# Mutating a nanobody against a secondary thiamine-phosphate synthase enzyme

An arginine sat midway along a surface helix of the target, its positive charge set between acidic residues a turn away on either side. This helix and a neighboring beta strand formed the site on the target, a secondary thiamine-phosphate synthase enzyme from Archaeoglobales. All structures and binding outcomes described here came from computation, not from measurement.

Target sequence: MIKVVEVELDTNEMADITDEVRRFVKESGKDEGAVLVFSKGSTGAVTTIEYEPGLKKDFPRVMERIAPYDDYYEHHKTWGDDNGSSHVKSAIVGTSLVVPFKNGELLLGTWQQIVVINFDTRRRRREVILQLLQAL

Starting nanobody: QVQLQESGGGLVQAGGSLRLSCAASGSLASIDSTGWYRQAPGKEREQVAGIISDRIRVYADSVKGRFTISRDNDTVYLQMNSLKPEDTAVYYCAATEKDPDDPRKEIDYWGQGTQVTVSS

Predicted complex (target, then binder):
């Protein structure tokens, strides 16, 4: 069972997709298993975070310190673009999660939300693939 | 109260296109998501596409790349391209309200449905 979530995001913007994942599990009719959450592309990412105004500002600020836009990247010499930092940020954060569920409920912490992030230097329509992984 | 009315269904040959419309009326301020479900004979109703909070779109894998959901004010559209016989179903418009205590668990409103028939 596969579903695609599309999210329009500006540079360094994140969106909470937890409720879309919950709906996916509910519509599967399964009591237990896991959901693969996969961010398609090399400049997007998925992770979990508390989705609140402070962390929404802190996270991109820290990522900019790790992989600054205004740094030297060999990537730019090959392709003539300016998004070397975007690829590095994506690779550091990661592009996939597996979230278990039981009794039809995601086994998330109270303040743990599933987020998709756009690191590209321009606004993107990011695709997140949800895939059901069933327990035997 | 929210009322949903579908239109634009009909008969089309495989490979053709249709555009479904869902007009919403009533107390719309509390609506969080709107979307399309379909039910083929002898099968369970399944989500085809949805729009959440103006920027999140959801598609069933079987229609991704062929169907596009969009919204203009109080009307939600489903553009269906490259139609296949497997897309034959009754298509229902559906909407959910924001519920801080129980968000997005169940569909709050359904339309009456519109028939789409794709002939080979």
């Amino acid at each position: 069972m596969i579903k695609v979530v599309e999210v329009e995001l500006d540079t360094n913007e994140m969106a909470d997709i937890t409720d879309e994942v919950r709906r996916f599990v509910k519509e599967s009719g399964k009591d237990e298993g896991a959901v693969l959450v996969f961010s398609k592309g090399s400049t997007g990412a998925v992770t979990t975070i508390e989705y609140e105004p402070g962390l929404k500002k802190d996270f991109p600020r820290v990522m900019e310190r790790i992989a600054p836009y205004d740094d030297y990247y060999e990537h730019h010499k090959t392709w003539g673009d300016d998004n070397g930092s975007s690829h590095v940020k994506s690779a550091i954060v990661g592009t996939s999660l597996v979230v278990p569920f039981k009794n039809g409920e995601l086994l998330l912490g109270t303040w743990q939300q599933i987020v998709v992030i756009n690191f590209d230097t321009r606004r993107r329509r990011r695709e997140v693939i949800l895939q059901l992984l069933q327990a035997l | 109260q929210v009322q949903l009315q579908e239109s634009g269904g009909g008969l089309v040959q495989a490979g053709g296109s249709l555009r479904l419309s869902c007009a919403a009326s009533g107390s719309l301020a509390s609506i969080d998501s709107t979307g399309w479900y379909r039910q083929a004979p002898g099968k369970e109703r399944e989500q085809v596409a949805g729009i959440i909070s103006d920027r999140i779109r959801v598609y069933a894998d079987s229609v991704k790349g062929r169907f596009t959901i969009s919204r203009d004010n109080d009307t939600v559209y489903l553009q269906m391209n490259s139609l296949k016989p497997e897309d034959t179903a009754v298509y229902y418009c559906a909407a959910t309200e924001k519920d801080p205590d129980d968000p997005r668990k169940e569909i709050d409103y359904w339309g009456q449905g519109t028939q789409v028939t794709v002939s080979s």

Residues are numbered sequentially along each chain, without an antibody numbering scheme, so the helix arginine is target R23. In the starting model, binder R57 and Y59 in the CDR2 loop made backbone hydrogen bonds to target E6 and V4, as paired strands do. The binder's CDR3 loop reached the helix. Each variant was made from the best design so far and compared with it.

## 1. Y59->E

The Y59->E form of the binder was predicted to grip the target less tightly. Besides its backbone bond to target V4, the tyrosine had rested against target E6. The variant could not be placed reliably on the target, so its contacts were unknown. Glutamate removed a broad ring and brought a negative charge near an acidic residue, and either could have hurt. Y59 stayed.

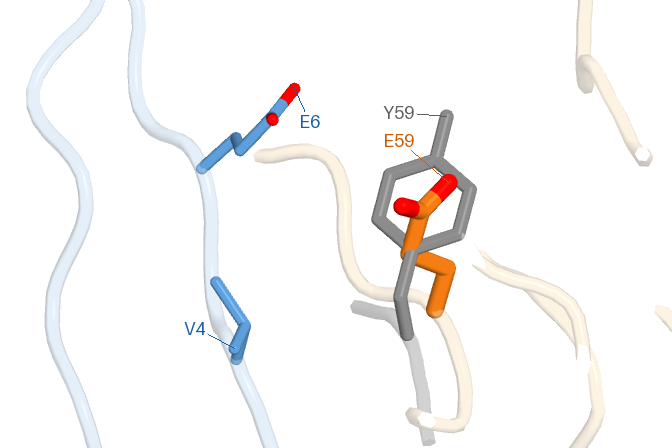
Y59->E beside target V4 and E6, with the old side chain in gray, the new one in orange and target residues in blue. In every panel, a dashed line is a polar contact in that particular model; the text follows the consensus of the predictions, so the two can differ.

## 2. R55->Y

When introduced into this binder, R55->Y impaired predicted binding. Binder R55, in CDR2, had formed a salt bridge with target E13, and the variant gave no trustworthy model of the complex. Tyrosine could not make that bridge, but this did not establish the cause: a rigid ring may simply have fitted poorly where a flexible chain had been. The mutation was dropped.

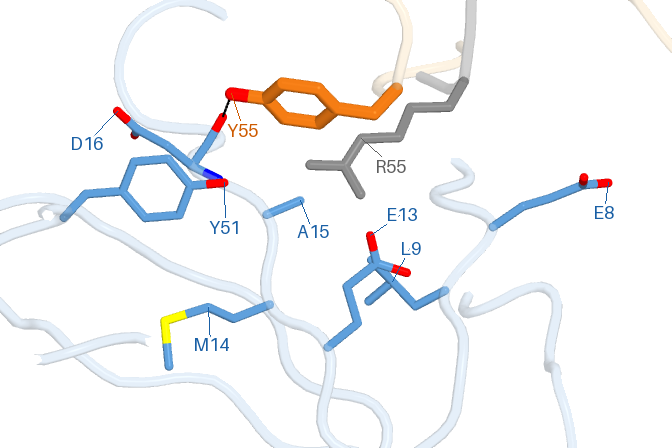
R55->Y with target residues including E8, E13, M14 and A15.

## 3. Y59->N

Y59->N lowered the binder's predicted affinity. Again the position of the binder became uncertain, so neither the bond to target V4 nor the packing on target E6 could be confirmed. Asparagine is neutral, so charge repulsion could not explain both substitutions here. The loss of tyrosine's fit against E6 was a likelier common cause, and the starting design remained the best so far.

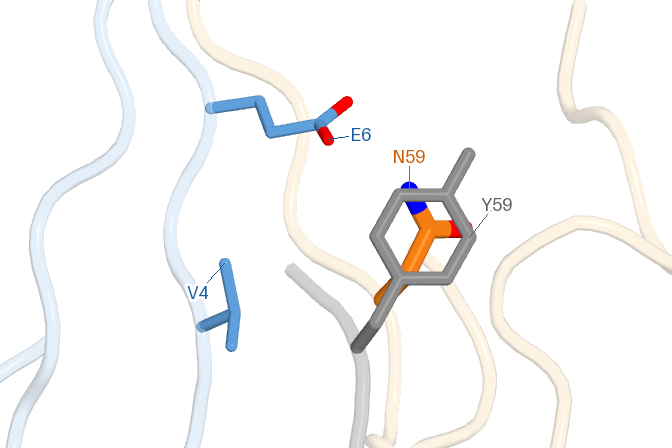
Y59->N beside target V4 and E6.

## 4. I107->T

With I107->T, predicted binding improved. This CDR3 isoleucine had only grazed target R23, and the smaller, more polar threonine made no consistent contact. The gains appeared elsewhere, as salt bridges from binder D32 to target R23 and from binder K98 to target D19, although K98 also came near the like-charged R23. The mutation may have acted indirectly, letting the loops settle differently against the helix. It was carried forward.

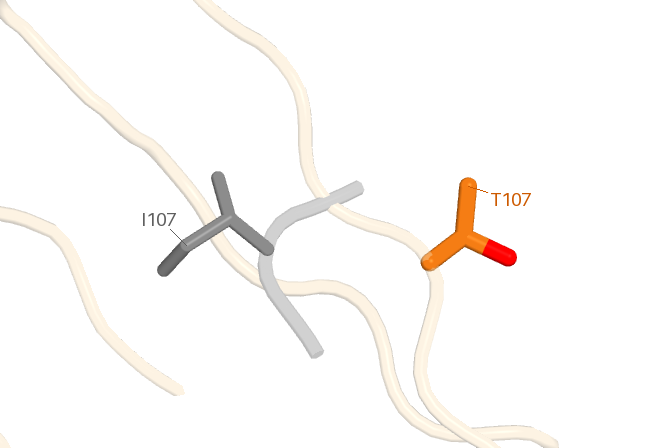
I107->T, with the old binder laid onto the new pose and no target residue close enough to draw.

## 5. S33->G, R55->W and K98->R

Placed together in the best design so far, S33->G, R55->W and K98->R shifted predicted binding sharply for the worse. Binder S33, in CDR1, had brushed target R23, and binder K98 had paired with target D19. Binder R55 had bonded to the backbone of target E8, packed against E8 and A15, and bridged to E13. No dependable pose emerged for the variant. Another aromatic ring at position 55 was a plausible problem, but the three mutations could not be separated, and none was kept.

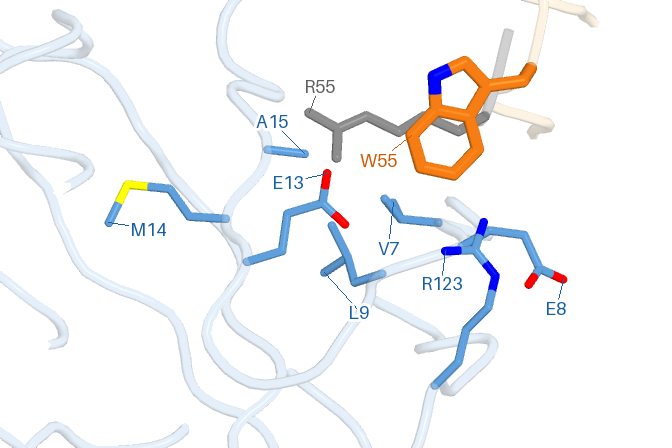
R55->W near target E8, E13 and A15, with the variant laid onto the earlier design's pose.

## 6. S33->T and Y59->M

As far as predicted binding went, S33->T with Y59->M was strongly detrimental. Binder S33 had made only slight contact with target R23, whereas binder Y59 had lain along target V4 and E6. The new arrangement was too uncertain to read. Methionine is hydrophobic but lacks tyrosine's flat ring, so the result agreed with the earlier losses at position 59, though threonine could also have contributed. Both were discarded.

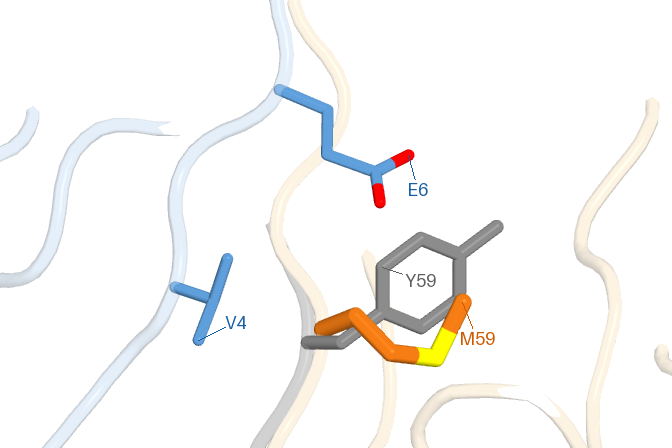
Y59->M beside target V4 and E6.

## 7. I52->S

The I52->S form was predicted to hold the target more tightly. This CDR2 isoleucine had pressed against target E20, which serine touched only lightly. Elsewhere, binder E106 gained a salt bridge to target K26. Covering a carboxylate with a hydrophobic group deprives it of water without offering a hydrogen bond, so a polar residue may have been a more comfortable neighbor. This variant became the best design so far.

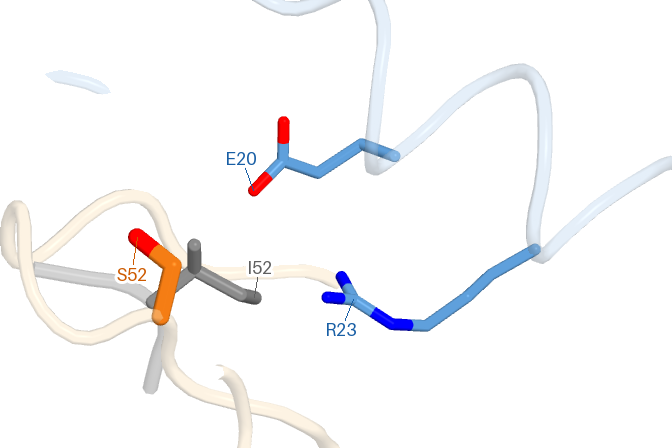
I52->S beside target E20 and R23.

## 8. D32->E

Introducing D32->E had essentially no effect on predicted binding. In the current model, this CDR1 aspartate made only glancing contact with target R23. The longer glutamate brought its negative charge near target D19 and gained no salt bridge. Position 32 seemed peripheral enough to tolerate this, and D32 was retained.

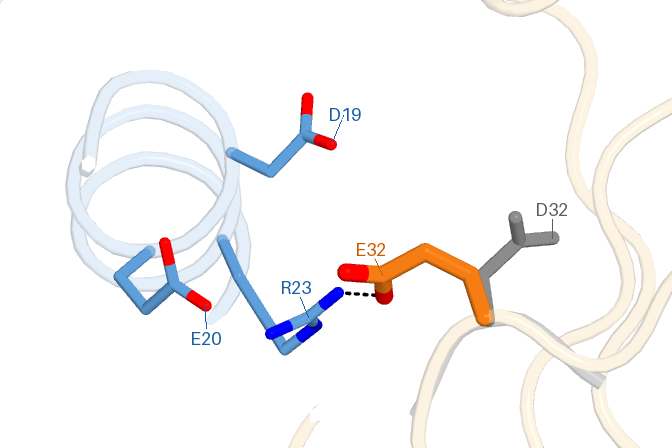
D32->E near target D19, E20 and R23.

## 9. S52->T, Y59->N and R104->M

Together, S52->T, Y59->N and R104->M lowered predicted affinity greatly. Binder T52 packed against target E20 more than serine had. Binder M104, in CDR3, leaned on target R22, where the arginine had lacked a stable contact, and binder R55 gained a hydrogen bond to the backbone of target M14.

Binder N59 preserved the backbone bond to target V4 but lost the packing on E6. Since Y59->N had already been unfavorable alone, it was the leading suspect, though the other mutations may have added to the loss. The variant was set aside.

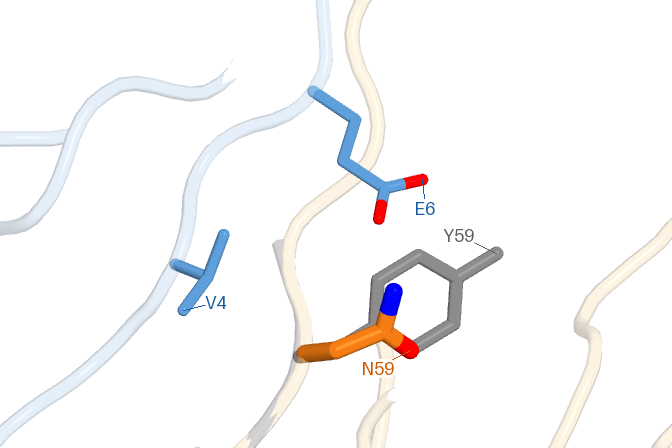
Y59->N, one of this variant's mutations, beside target V4 and E6.

## 10. L28->T and T96->I

For L28->T with T96->I, the takeaway was improved predicted binding. Binder position 28, in CDR1, had no lasting target contact before or after. In CDR3, binder I96 packed against target R23, which threonine had not consistently reached. Arginine has a hydrocarbon stretch below its charged tip, and isoleucine may have exploited it. The gain came despite losing the bridge from binder E106 to target K26. Neither mutation was tested alone, and both were carried forward.

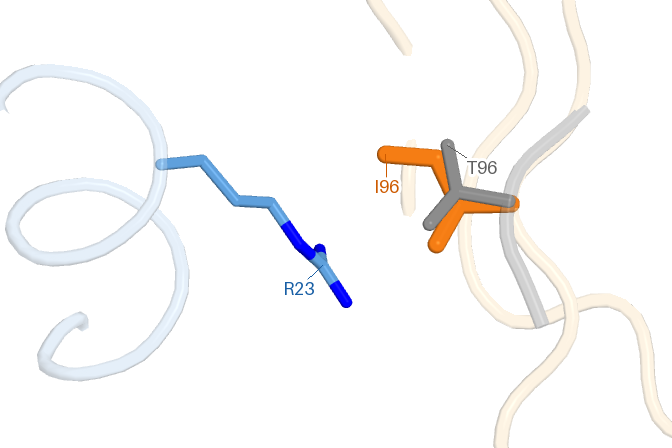
T96->I beside target R23.

## 11. S52->R

S52->R, placed in the best design so far, left predicted binding about where it was. Binder S52 had by now formed a hydrogen bond to target E20. Arginine instead packed on E20, formed a salt bridge with it and bonded to the backbone of target D16, while binder S33 gained a hydrogen bond to target R23. However, the new positive charge also lay close to R23, and repulsion may have offset the gains. S52 stayed.

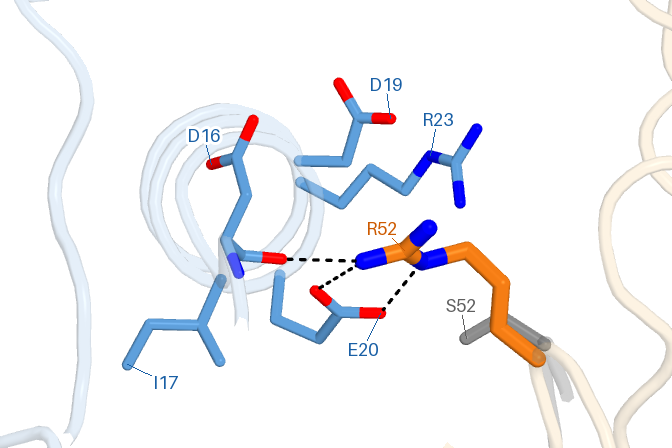
S52->R near target D16, E20 and R23.

## 12. R55->W, I56->N and Y59->W

For predicted binding, the combination of R55->W, I56->N and Y59->W was highly detrimental. All three lay in CDR2, where binder R55 had engaged target E8 and E13, I56 had packed on target V7 and E20, and Y59 had met target V4 and E6. The variant yielded no credible pose. Two bulky rings and the loss of a hydrophobic side chain may have disturbed the strand pairing, but no single mutation could be blamed. None was kept.

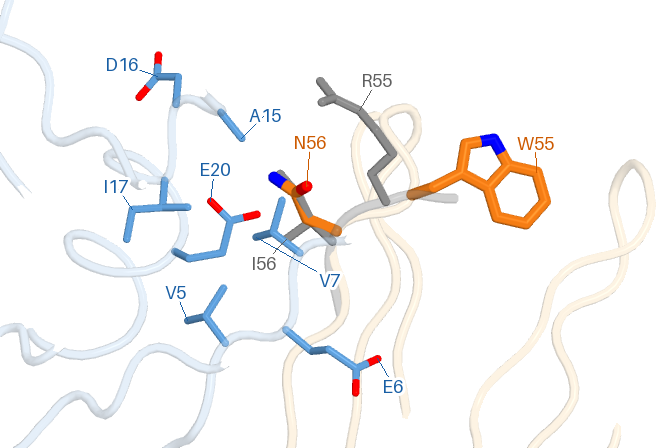
I56->N and R55->W near target residues including V7, A15 and E20.

## 13. I56->K

The I56->K form was expected to grip the target less tightly. Lysine preserved the packing on target V7 and E20, adding a salt bridge to E20 and a hydrogen bond to the backbone of target D16. Binder R57 also gained a bridge to target E6.

Meanwhile, binder S52 lost its bond to E20, and binder R55 lost its links to target E8 and E13. Like charges approached each other too: binder D54 near target E20, and binder R57 near target R125. The contacts did not single out a cause, but this partly hydrophobic spot may have suited isoleucine better than a charged residue. I56 remained.

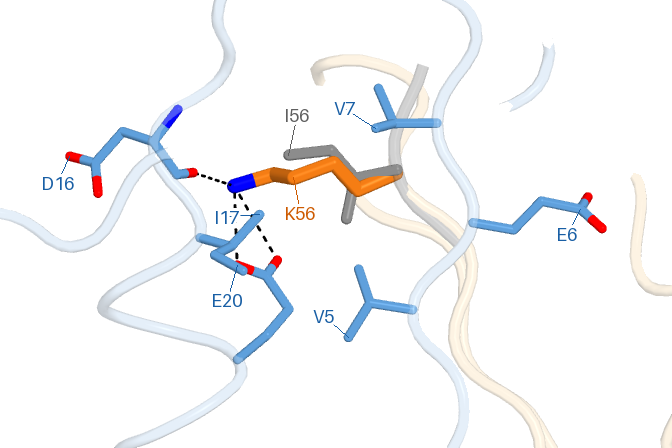
I56->K near target V7, D16 and E20.

## 14. R57->H

When introduced into the binder, R57->H made no appreciable difference to predicted binding. Both residues formed the same backbone hydrogen bond with target E6. Such a bond needs no particular side chain, which probably explained the tolerance. With nothing gained, R57 was retained.

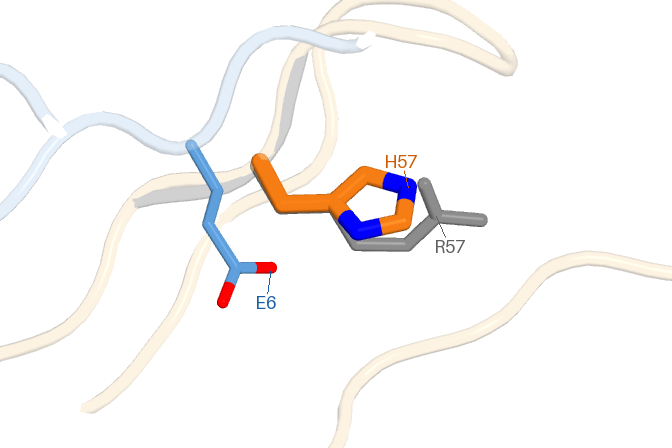
R57->H beside target E6.

## 15. R55->G

R55->G kept predicted affinity roughly unchanged. Glycine gave up the backbone bond to target E8 and the salt bridge to target E13, and only skimmed target E6. The bond from binder S52 to target E20 and the packing of binder K64 on E6 also disappeared. These contacts evidently were not essential, so the earlier loss with tyrosine more likely reflected its ring than the missing charge. The best design so far kept R55.

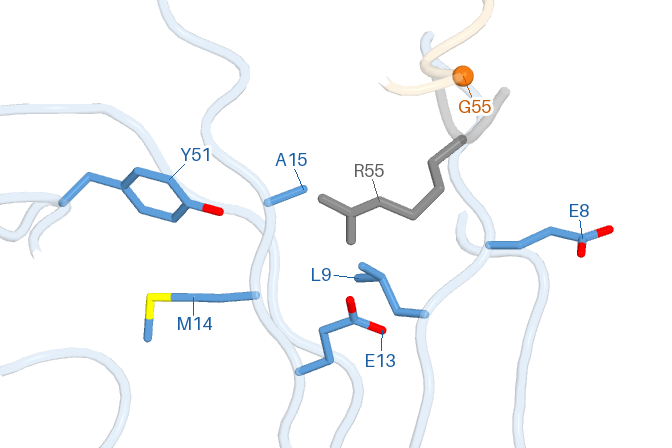
R55->G with target residues including E8, E13, M14 and A15.

## 16. S33->A, E97->V and E106->D

With S33->A, E97->V and E106->D, predicted binding improved. Binder A33 brushed target R23 as serine had, and position 97 in CDR3 made no regular target contact either way. Binder D106 kept the salt bridges to target R22 and R23 that glutamate had been making.

Nearby, binder R104 gained packing and a backbone hydrogen bond with target R22. Binder D32 lost both a bridge to R23 and an unfavorable approach to target D19. The shorter acid may have drawn CDR3 closer to the helix, but the credit belonged to the set, and all three mutations were kept.

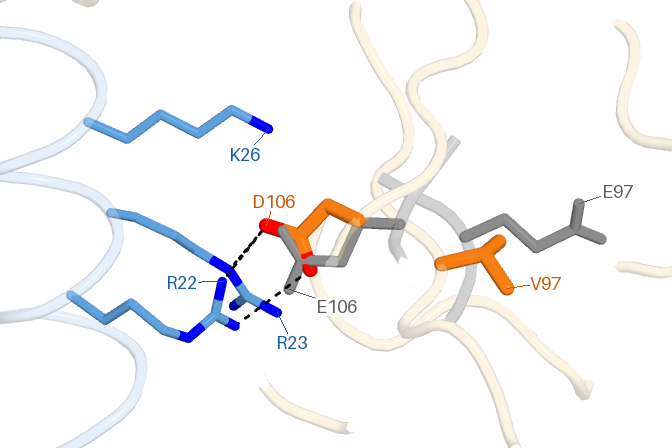
E106->D and E97->V with target R22, R23 and K26.

## The resulting design

The best design overall was variant 16, carrying L28->T, S33->A, I52->S, T96->I, E97->V, E106->D and I107->T. It was predicted to bind far better than the starting nanobody, and its interface was modelled with confidence.

Final nanobody: QVQLQESGGGLVQAGGSLRLSCAASGSTASIDATGWYRQAPGKEREQVAGISSDRIRVYADSVKGRFTISRDNDTVYLQMNSLKPEDTAVYYCAAIVKDPDDPRKDTDYWGQGTQVTVSS

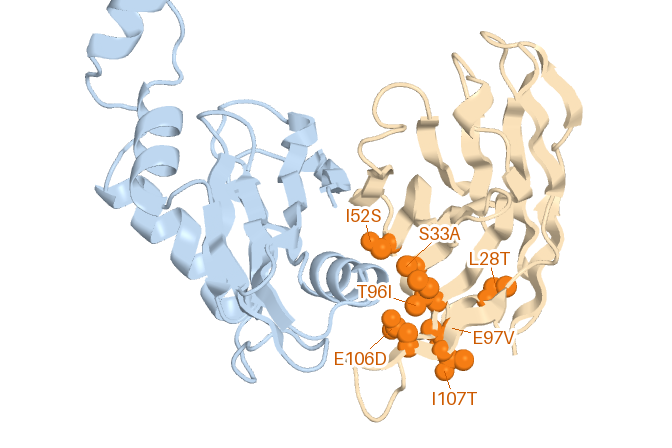
The whole final complex, with the target in pale blue, the binder in pale orange and side chains that differ from the start as orange spheres.

## What the predictions favored

Along the target's strand, the predictions favored backbone pairing from binder positions 57 and 59 to target E6 and V4. Position 59 did best as tyrosine and position 56 as isoleucine, while position 57 accepted arginine or histidine. Binder V58 and the framework residues Q47, D61 and K64 also lined this strand, with K64 bridging to target E6 and E127, but they were never varied.

On the helix, the favored design offered a small polar residue at binder position 52 for target E20 and a lysine at 98 for target D19. It placed a hydrophobic side chain at 96 against target R23 and an acid at 106 for target R22 and R23, although the choices at 96 and 106 were tested only alongside other mutations. Threonine was preferred to isoleucine at 107, without a direct contact.

The predictions argued against replacing binder Y59, putting an aromatic ring at 55 or placing lysine at 56. They also gave little reason to add salt bridges for their own sake: on this surface of mixed charges, a new bridge often came with a like-charged neighbor.